# Fitting a helical minibinder to a polyhydroxyalkanoate synthesis regulator

A phenylalanine flanked by two glycines sits in a loop of the target, a polyhydroxyalkanoate synthesis regulator from Planctomycetota. The rest of the site is mostly helical, with hydrophobic side chains interspersed among charged ones. Facing it is a 90-residue minibinder of three helices.

Target sequence: MVTDFINKVINLGFGALLITKENIEEVIDDMVKKGEIKKEEAKAQANELFKKVLSSKQELESKIEKIVENALHKLDIPTRKELQQMQKKLDEIIKRMEAREDQT

Starting binder: SNEEIEKAFEEFIQKAFKLAVEKIAEEYKELGGDIKKMLEVYERVEEILYVAIEVALLVKIFAQAGLLSLEEAKELFEKILKKQEEELNQ

Here is the predicted structure of the unmutated complex.
């Protein structure tokens, strides 16, 4: 069942999730065996679902970063990019201090 | 309906973002001056959030295709949120 597949994904933990065409095909094949989907439609439906997952994932990923950044800015919390820039500047300062010691 | 499924997914998204932002804010309160540790917090929190949203997207797309009922999708969204919270608190 689709719910059993999704529950398995949740229970295996988030690090084991793979949304692949093959995983979707396995779910669709199970539904063919149970008479919920015609065998001749299985491959086309799995393909369509996989394409929808990919396109929706790309759209969401671009939105997620902006929404999280906006929420953090409202709380006056630096974003990951801002922290990375701060780390880079600190590394540059340390490098200059080490070079100065070598010259003295 | 597809509109009801989309609404349930949007409610999931708001809750998933809230969990992630609250965790980052909690860690920042304790670690704010430690840039390297905060970058590690970001990496962990964002990875957990992206995976939670990816699984929920799978739920939404299957429900919109008629392979899950609205009620089943709502139950799965809640399970995903619980798992996200557990992963954040490990």
């Amino acid at each position: 069942m689709v719910t059993d597949f999704i529950n398995k994904v949740i229970n295996l933990g988030f690090g084991a999730l793979l949304i692949t065409k093959e995983n979707i095909e396995e779910v669709i094949d199970d539904m063919v065996k149970k008479g919920e989907i015609k065998k001749e439609e299985a491959k086309a439906q799995a393909n369509e679902l996989f394409k929808k997952v990919l396109s929706s994932k790309q759209e969401l990923e671009s939105k997620i970063e902006k929404i999280v950044e906006n929420a953090l800015h409202k709380l006056d919390i630096p974003t990951r990019k801002e922290l990375q820039q701060m780390q880079k500047k600190l590394d540059e300062i340390i490098k200059r201090m080490e070079a100065r010691e070598d010259q003295t | 309906s597809n509109e009801e499924i989309e609404k349930a997914f949007e409610e999931f998204i708001q809750k998933a973002f809230k969990l992630a932002v609250e965790k980052i804010a909690e860690e920042y309160k304790e670690l704010g001056g430690d840039i390297k540790k905060m970058l590690e917090v970001y990496e962990r929190v964002e990875e957990i959030l992206y995976v939670a949203i990816e699984v929920a997207l799978l739920v939404k797309i299957f429900a919109q295709a008629g392979l899950l009922s609205l009620e089943e999708a709502k139950e799965l969204f809640e399970k995903i949120l619980k798992k996200q919270e557990e992963e954040l608190n490990q």

Every structure and binding effect here is predicted by computation, and none is measured in a laboratory. Each variant is built on the baseline, the best design so far, and compared with it.

## Around target R80 and F14

We begin with E46R+K79E. Binder E46, in helix 2, forms a salt bridge with target R80, and binder K79, in helix 3, hydrogen-bonds to target N7. The predicted verdict on the pair is inconsequential, so the starting design remains the baseline. R46 lies near the like charge of target R80 but pairs with target E65, while binder E43 takes over the bridge to R80. This exchange of partners may absorb the charge reversal. E79 loses the hydrogen bond.

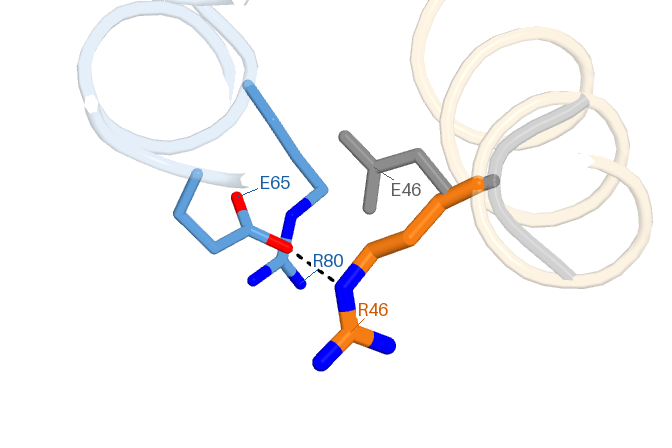
E46R beside target E65 and R80, with the old side chain in gray, the new one in orange and target residues in blue. Here and below, any dashes link polar atoms that lie close in one sampled model; the discussion ignores those that don't recur across predictions.

F9G+V51N replaces two hydrophobic residues: F9 in helix 1 rests on target L60, and V51 in helix 2 on target F14 and L17. Given these substitutions, the variant is expected to equal the baseline in binding, and it is set aside. G9 makes no lasting contact, while N51 still meets target F14. Binder Y50 now covers target L60, perhaps making up for the missing ring.

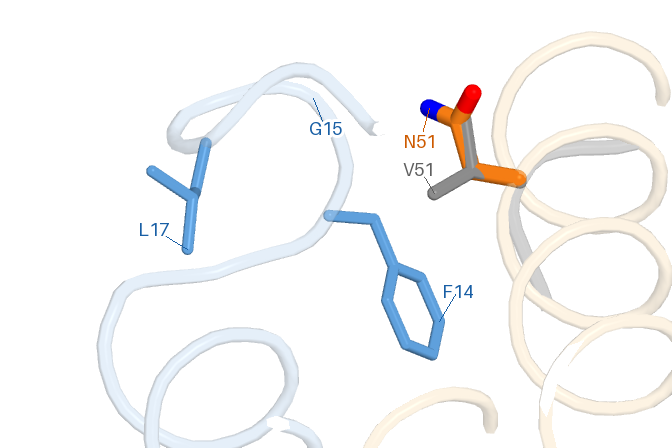
V51N with target F14, G15 and L17.

In E72Q+K83L, both substitutions fall in helix 3, where E72 touches target T3 and K83 lies against target I10 and F14. The pair seems to leave predicted affinity intact and is not kept. Q72 only grazes its partner, whereas L83 retains both of its own. Lysine probably packs here through its hydrocarbon stem, which leucine can imitate.

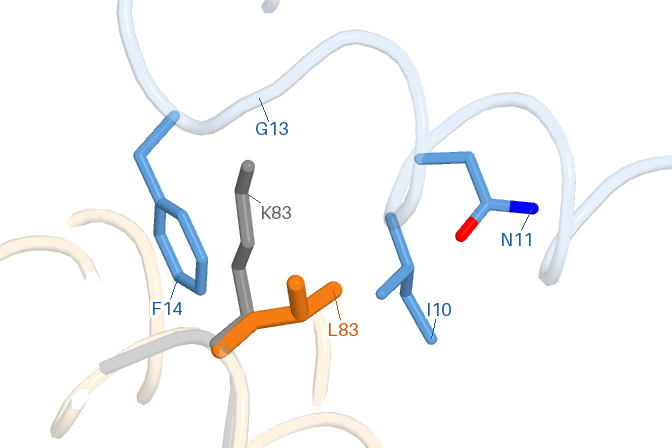
K83L with target I10, N11, G13 and F14.

L39E+A52W alters helix 2, where L39 contacts target R80, L83 and Q84, and A52 contacts target F14. What it produces in the prediction is unaltered binding, so the baseline stands. E39 gives up target L83 for a salt bridge to R80 and a hydrogen bond to Q84, and W52 shifts onto target I10 and G13. Gains and losses plausibly cancel.

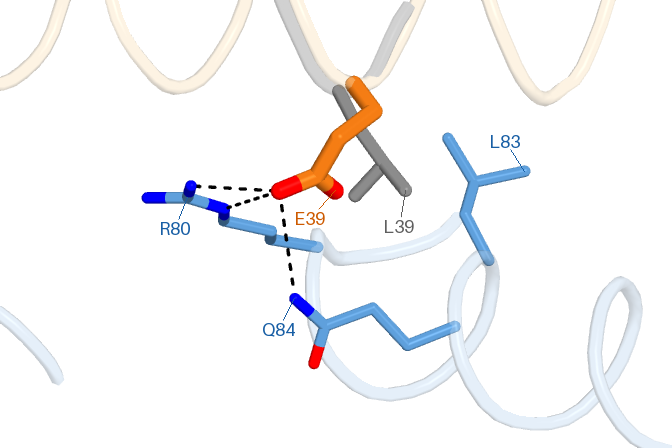
L39E with target R80, L83 and Q84.

## Along binder helices 2 and 3

Y50K+E72A changes a helix 2 tyrosine lying on target I64, along with the glutamate beside target T3. Per the model, this probably does not alter affinity, and neither substitution is retained. K50 finds no stable partner, and A72 hardly reaches target T3. Both original contacts appear dispensable.

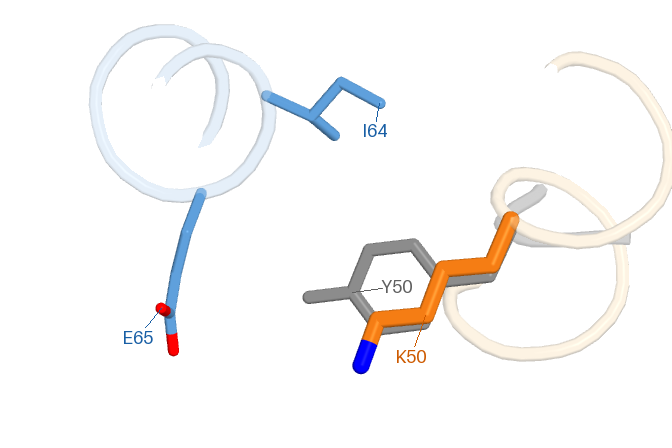
Y50K with target I64 and E65.

E46A+Y50S shortens the binder's salt-bridge partner for target R80 and that same tyrosine over target I64. By prediction, this may leave the binder as potent at binding as the baseline, which stays. A46 merely brushes target R80, and S50 target K57 and E61. With two replacements now tolerated at each position, neither looks like an anchor.

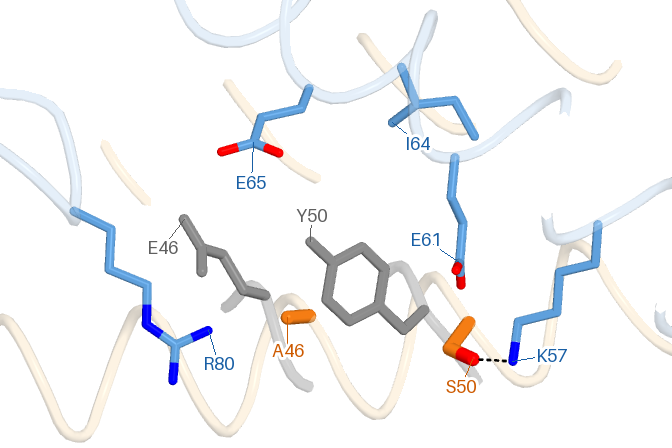
Y50S and E46A with target K57, E61, I64, E65 and R80.

K79R+E87R places two arginines in helix 3. K79 hydrogen-bonds to target N7, while E87 sits just within reach of target G13 and F14. The computed verdict is neutral, and the pair is dropped. R79 bonds to both N7 and N11 of the target, and R87 to the backbone of target G13. Extra hydrogen bonds may gain little when they replace bonds to water.

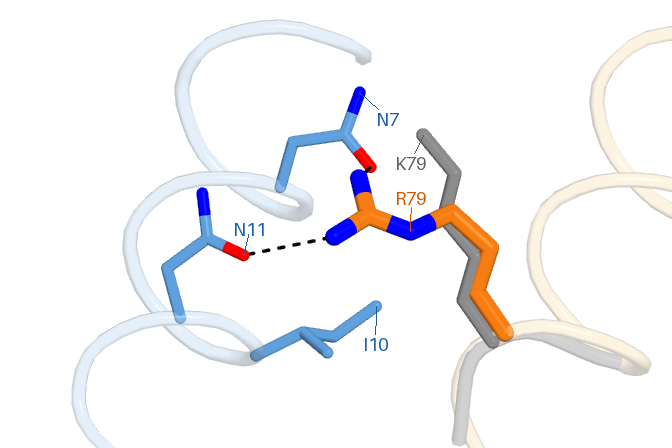
K79R with target N7, I10 and N11.

Next comes A65Q+E72P. A65, late in helix 2, grazes target Q45 and L49, and E72 contacts target T3. With these substitutions, the variant is expected to match the baseline in binding and does not replace it. Q65 settles against target L49, while P72 scarcely meets target T3. Proline is often tolerated near the start of a helix, which may apply here.

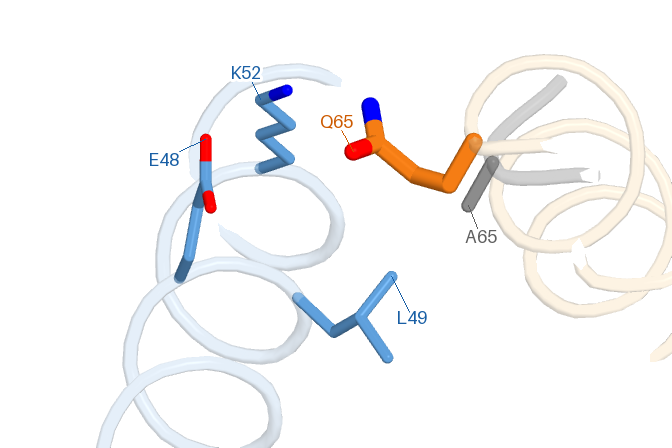
A65Q with target E48, L49 and K52.

I53V trims one carbon from a helix 2 side chain resting on target I64. It seems to preserve modelled affinity, and isoleucine stays. V53 touches both L60 and I64 of the target, so the smaller branched side chain apparently serves this hydrophobic patch equally well.

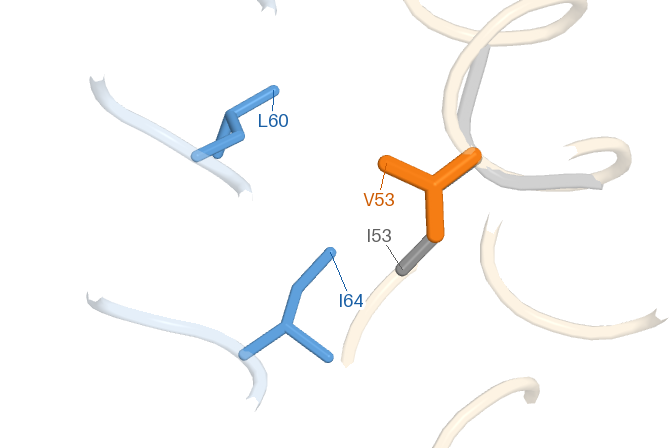
I53V with target L60 and I64.

V51G+L58I also lies in helix 2. V51 contacts target F14 and L17, and L58 contacts target F5, I6 and I19. What the pair produces is tighter predicted binding, and it becomes the baseline.

G51 hardly meets target F14, but binder V55 and I80 now lie against that residue and binder E87 hydrogen-bonds to its backbone. I58 keeps target I6 and I19 and trades F5 for V53. Removing the valine may let the loop settle closer, or isoleucine may fit its pocket better; the variant cannot separate these effects.

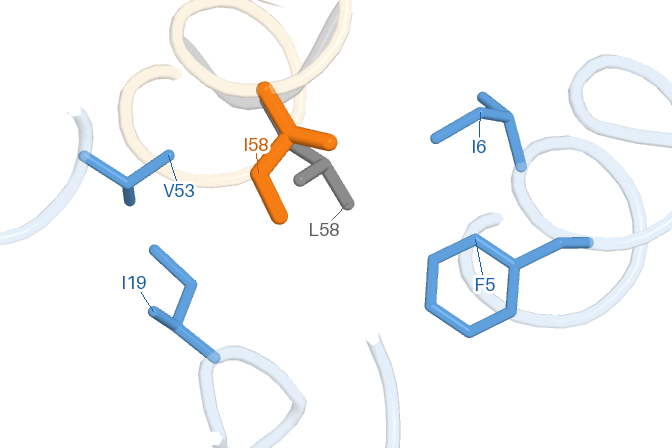
L58I with target F5, I6, I19 and V53.

On this baseline, V59L+E87Y changes a valine touching target I6 and the glutamate that now lies against target G13 and F14. According to the model, affinity probably stays the same, so neither is adopted. L59 keeps target I6. Y87 still covers the loop and hydrogen-bonds to the backbone of target I10 instead of F14, which looks like an even trade.

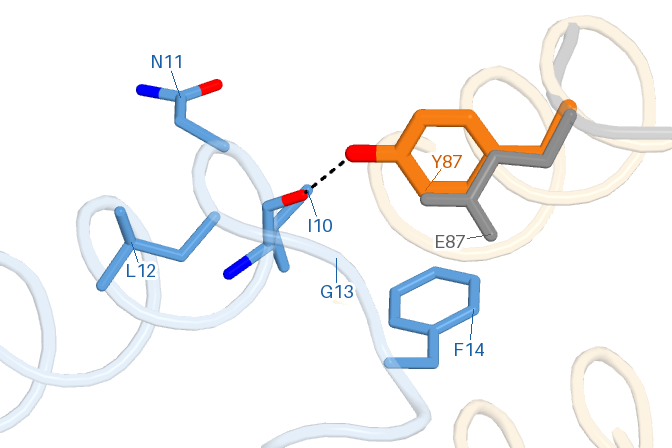
E87Y with target I10, N11, L12, G13 and F14.

## The target's central helical stretch and the loops on either side

Y28T replaces a helix 1 ring that lies on I77 and P78, in another target loop. The prediction is that it may render the binder less potent at binding than the baseline, so tyrosine stays. T28 only skims target I77, although binder M38 picks up target L83. A short, branched side chain probably cannot cover the loop as a broad aromatic ring does.

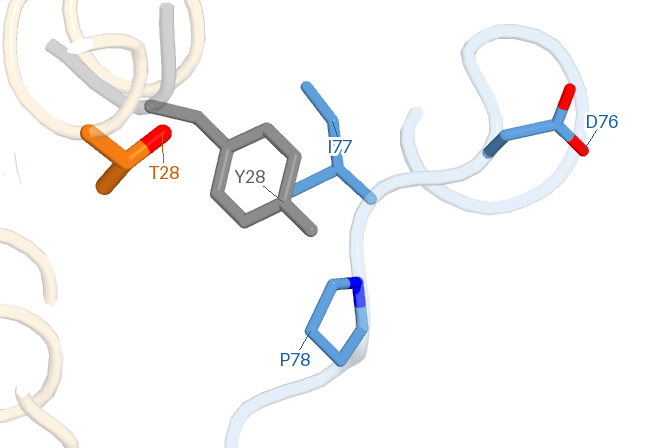
Y28T with target D76, I77 and P78.

L57H+I61M changes successive turns of helix 2, where L57 contacts target S56 and K57, and I61 contacts target K52 and V53. The predicted verdict is detrimental, and the pair is discarded. H57 hydrogen-bonds to target S56 and touches L60, while M61 keeps only target K52. Binder E54 also loses its salt bridge to target K57. A polar ring and a more flexible chain may loosen a close hydrophobic fit, though either could be responsible.

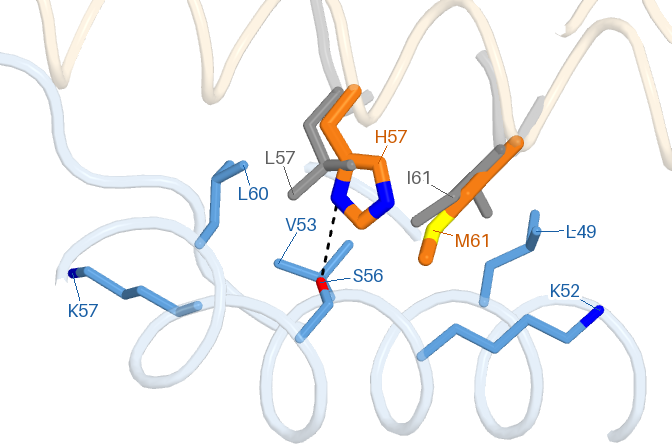
I61M and L57H with target L49, K52, V53, S56, K57 and L60.

A25F enlarges a helix 1 alanine that is only just in contact with target L75 and I77. Given this substitution, the variant is expected to surpass the baseline in binding, and F25 is carried forward. The ring rests on both target residues, and binder F17 gains target V68. Because the substitution comes alone, the credit is its own; it likely fills a hydrophobic gap where the target's helix runs into the loop.

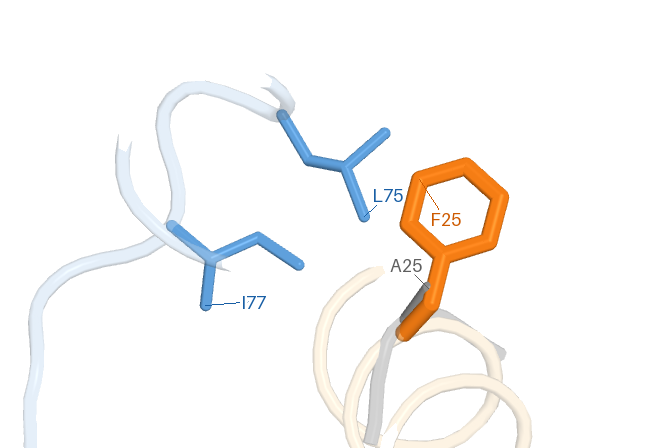
A25F with target L75 and I77.

In L57A+E72I, the original leucine lies against target S56, K57 and L60, while the glutamate now only brushes target T3. The pair seems to diminish predicted affinity sharply and is rejected. A57 retains just a faint contact with target S56, and I72 remains marginal. Since position 72 tolerates three other replacements, lost leucine packing is the likelier cause, though it is not isolated.

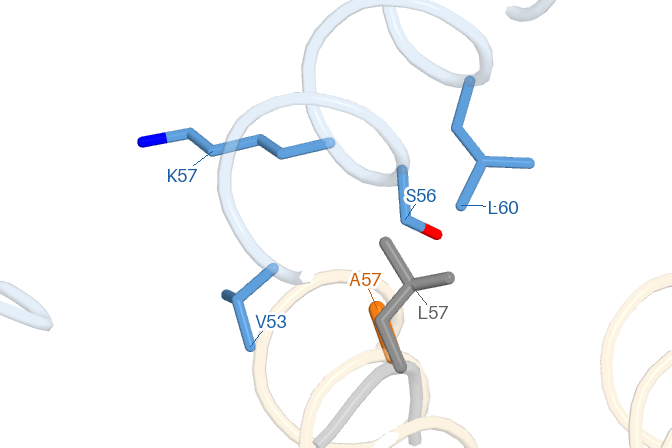
L57A with target V53, S56, K57 and L60.

Q84M+E87A returns to the end of helix 3. Binder Q84 touches target F14, and E87 lies on target G13 and F14, hydrogen-bonding to the latter's backbone. What this produces in the model is much weaker binding, so the baseline holds. M84 scarcely reaches target F14, and A87 has no persistent contact. This end of the binder probably loses its hold on the loop, which the longer arginine and tyrosine at position 87 can both still reach.

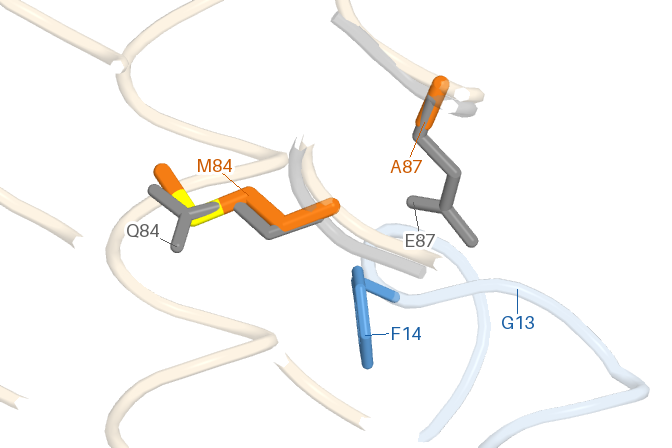
E87A and Q84M with target G13 and F14.

E27K reverses the charge of a helix 1 residue that has no regular contact with the target. Per the model, it probably lowers affinity greatly, and glutamate is kept. K27 finds no target partner either. A few contacts shift elsewhere, including the loss of binder L57 against target L60, but they do not clearly explain so large an effect.

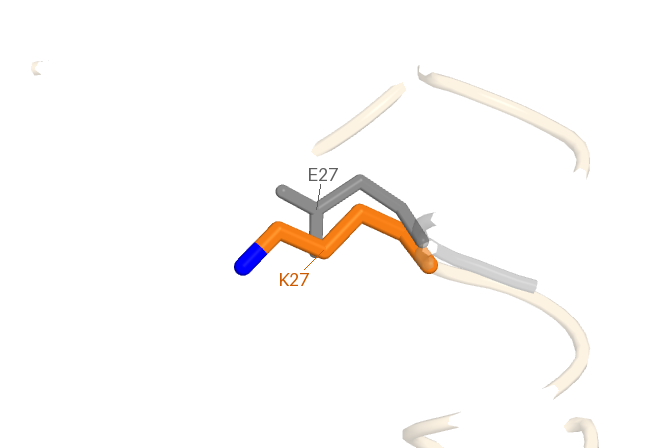
E27K, with no target residue close enough to be drawn.

## The ridge from target L60 to V68

F17H+I53A changes two residues facing this hydrophobic ridge: F17 lies on target I67 and V68, and I53 on target L60 and I64. The computation suggests that the pair may render the binder more potent at binding, and it becomes the baseline.

H17 keeps target I67, while A53 only grazes its former partners. Binder I13 now reaches target L60, binder L49 meets target I64, and binder E10 forms a salt bridge with target K63. Reduced bulk may let these neighbors approach, although neither substitution can be credited alone.

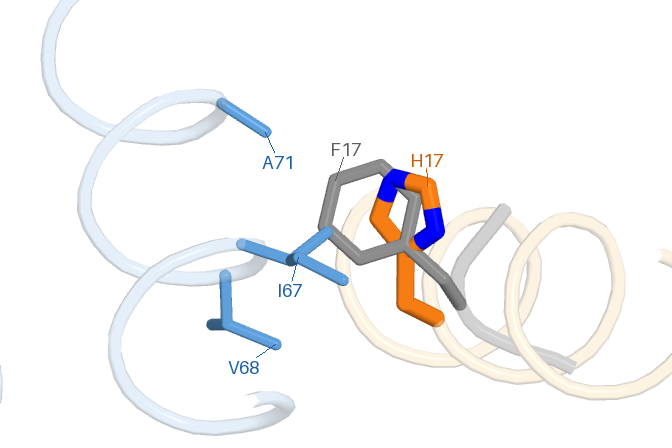
F17H with target I67, V68 and A71.

A53W puts tryptophan in place of the new alanine, which lightly touches target L60 and I64. The predicted verdict is strongly detrimental, and alanine stays. W53 does lie against both residues, but binder I13 loses target I64 and binder Y50 loses target E61. The indole probably wedges apart surfaces that can accommodate alanine, valine or isoleucine.

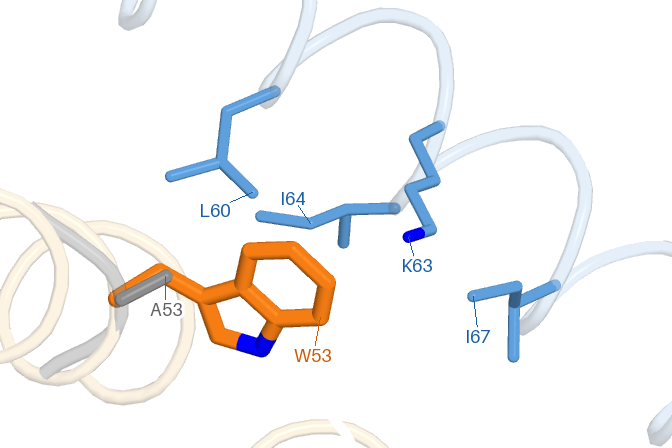
A53W with target L60, K63, I64 and I67.

## The whole interface

The best design carries F17H+A25F+V51G+I53A+L58I and is predicted to bind far better than the starting binder.

Final binder: SNEEIEKAFEEFIQKAHKLAVEKIFEEYKELGGDIKKMLEVYERVEEILYGAAEVALIVKIFAQAGLLSLEEAKELFEKILKKQEEELNQ

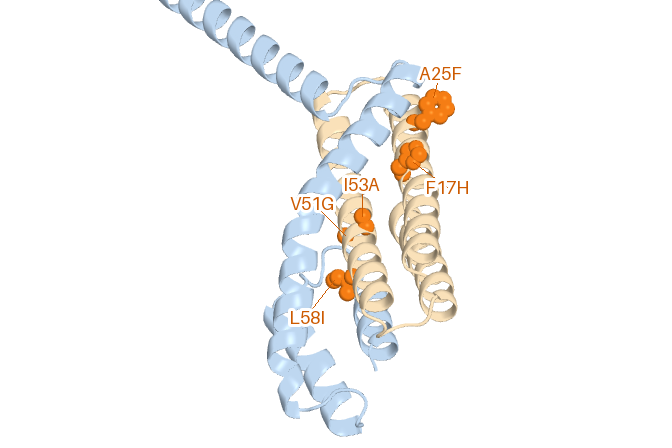
The final complex, with the target in pale blue, the binder in pale orange and side chains that differ from the start as orange spheres.

The predictions favor aromatic rings at binder positions 25 and 28, covering target L75, I77 and P78, and each has the support of a single substitution. Paired substitutions point to branched hydrophobic residues at binder 57, 58 and 61, beside the target stretch from K52 to L60. At the target's F14 loop, the favored arrangement has glycine at binder 51, introduced together with I58, glutamine at 84, and a side chain at 87 long enough to hydrogen-bond to the target backbone. Against target L60, I64 and I67, it has alanine at binder 53 together with histidine at 17.

Binder positions 46, 50, 72 and 79 appear permissive, and added polar contacts at 39 and 79 bring no predicted gain in the pairs tried. The predictions argue against a very bulky residue at binder 53, a small or polar one at 57, loss of the ring at 28, lysine at 27, and giving up the loop contacts of 84 and 87 together.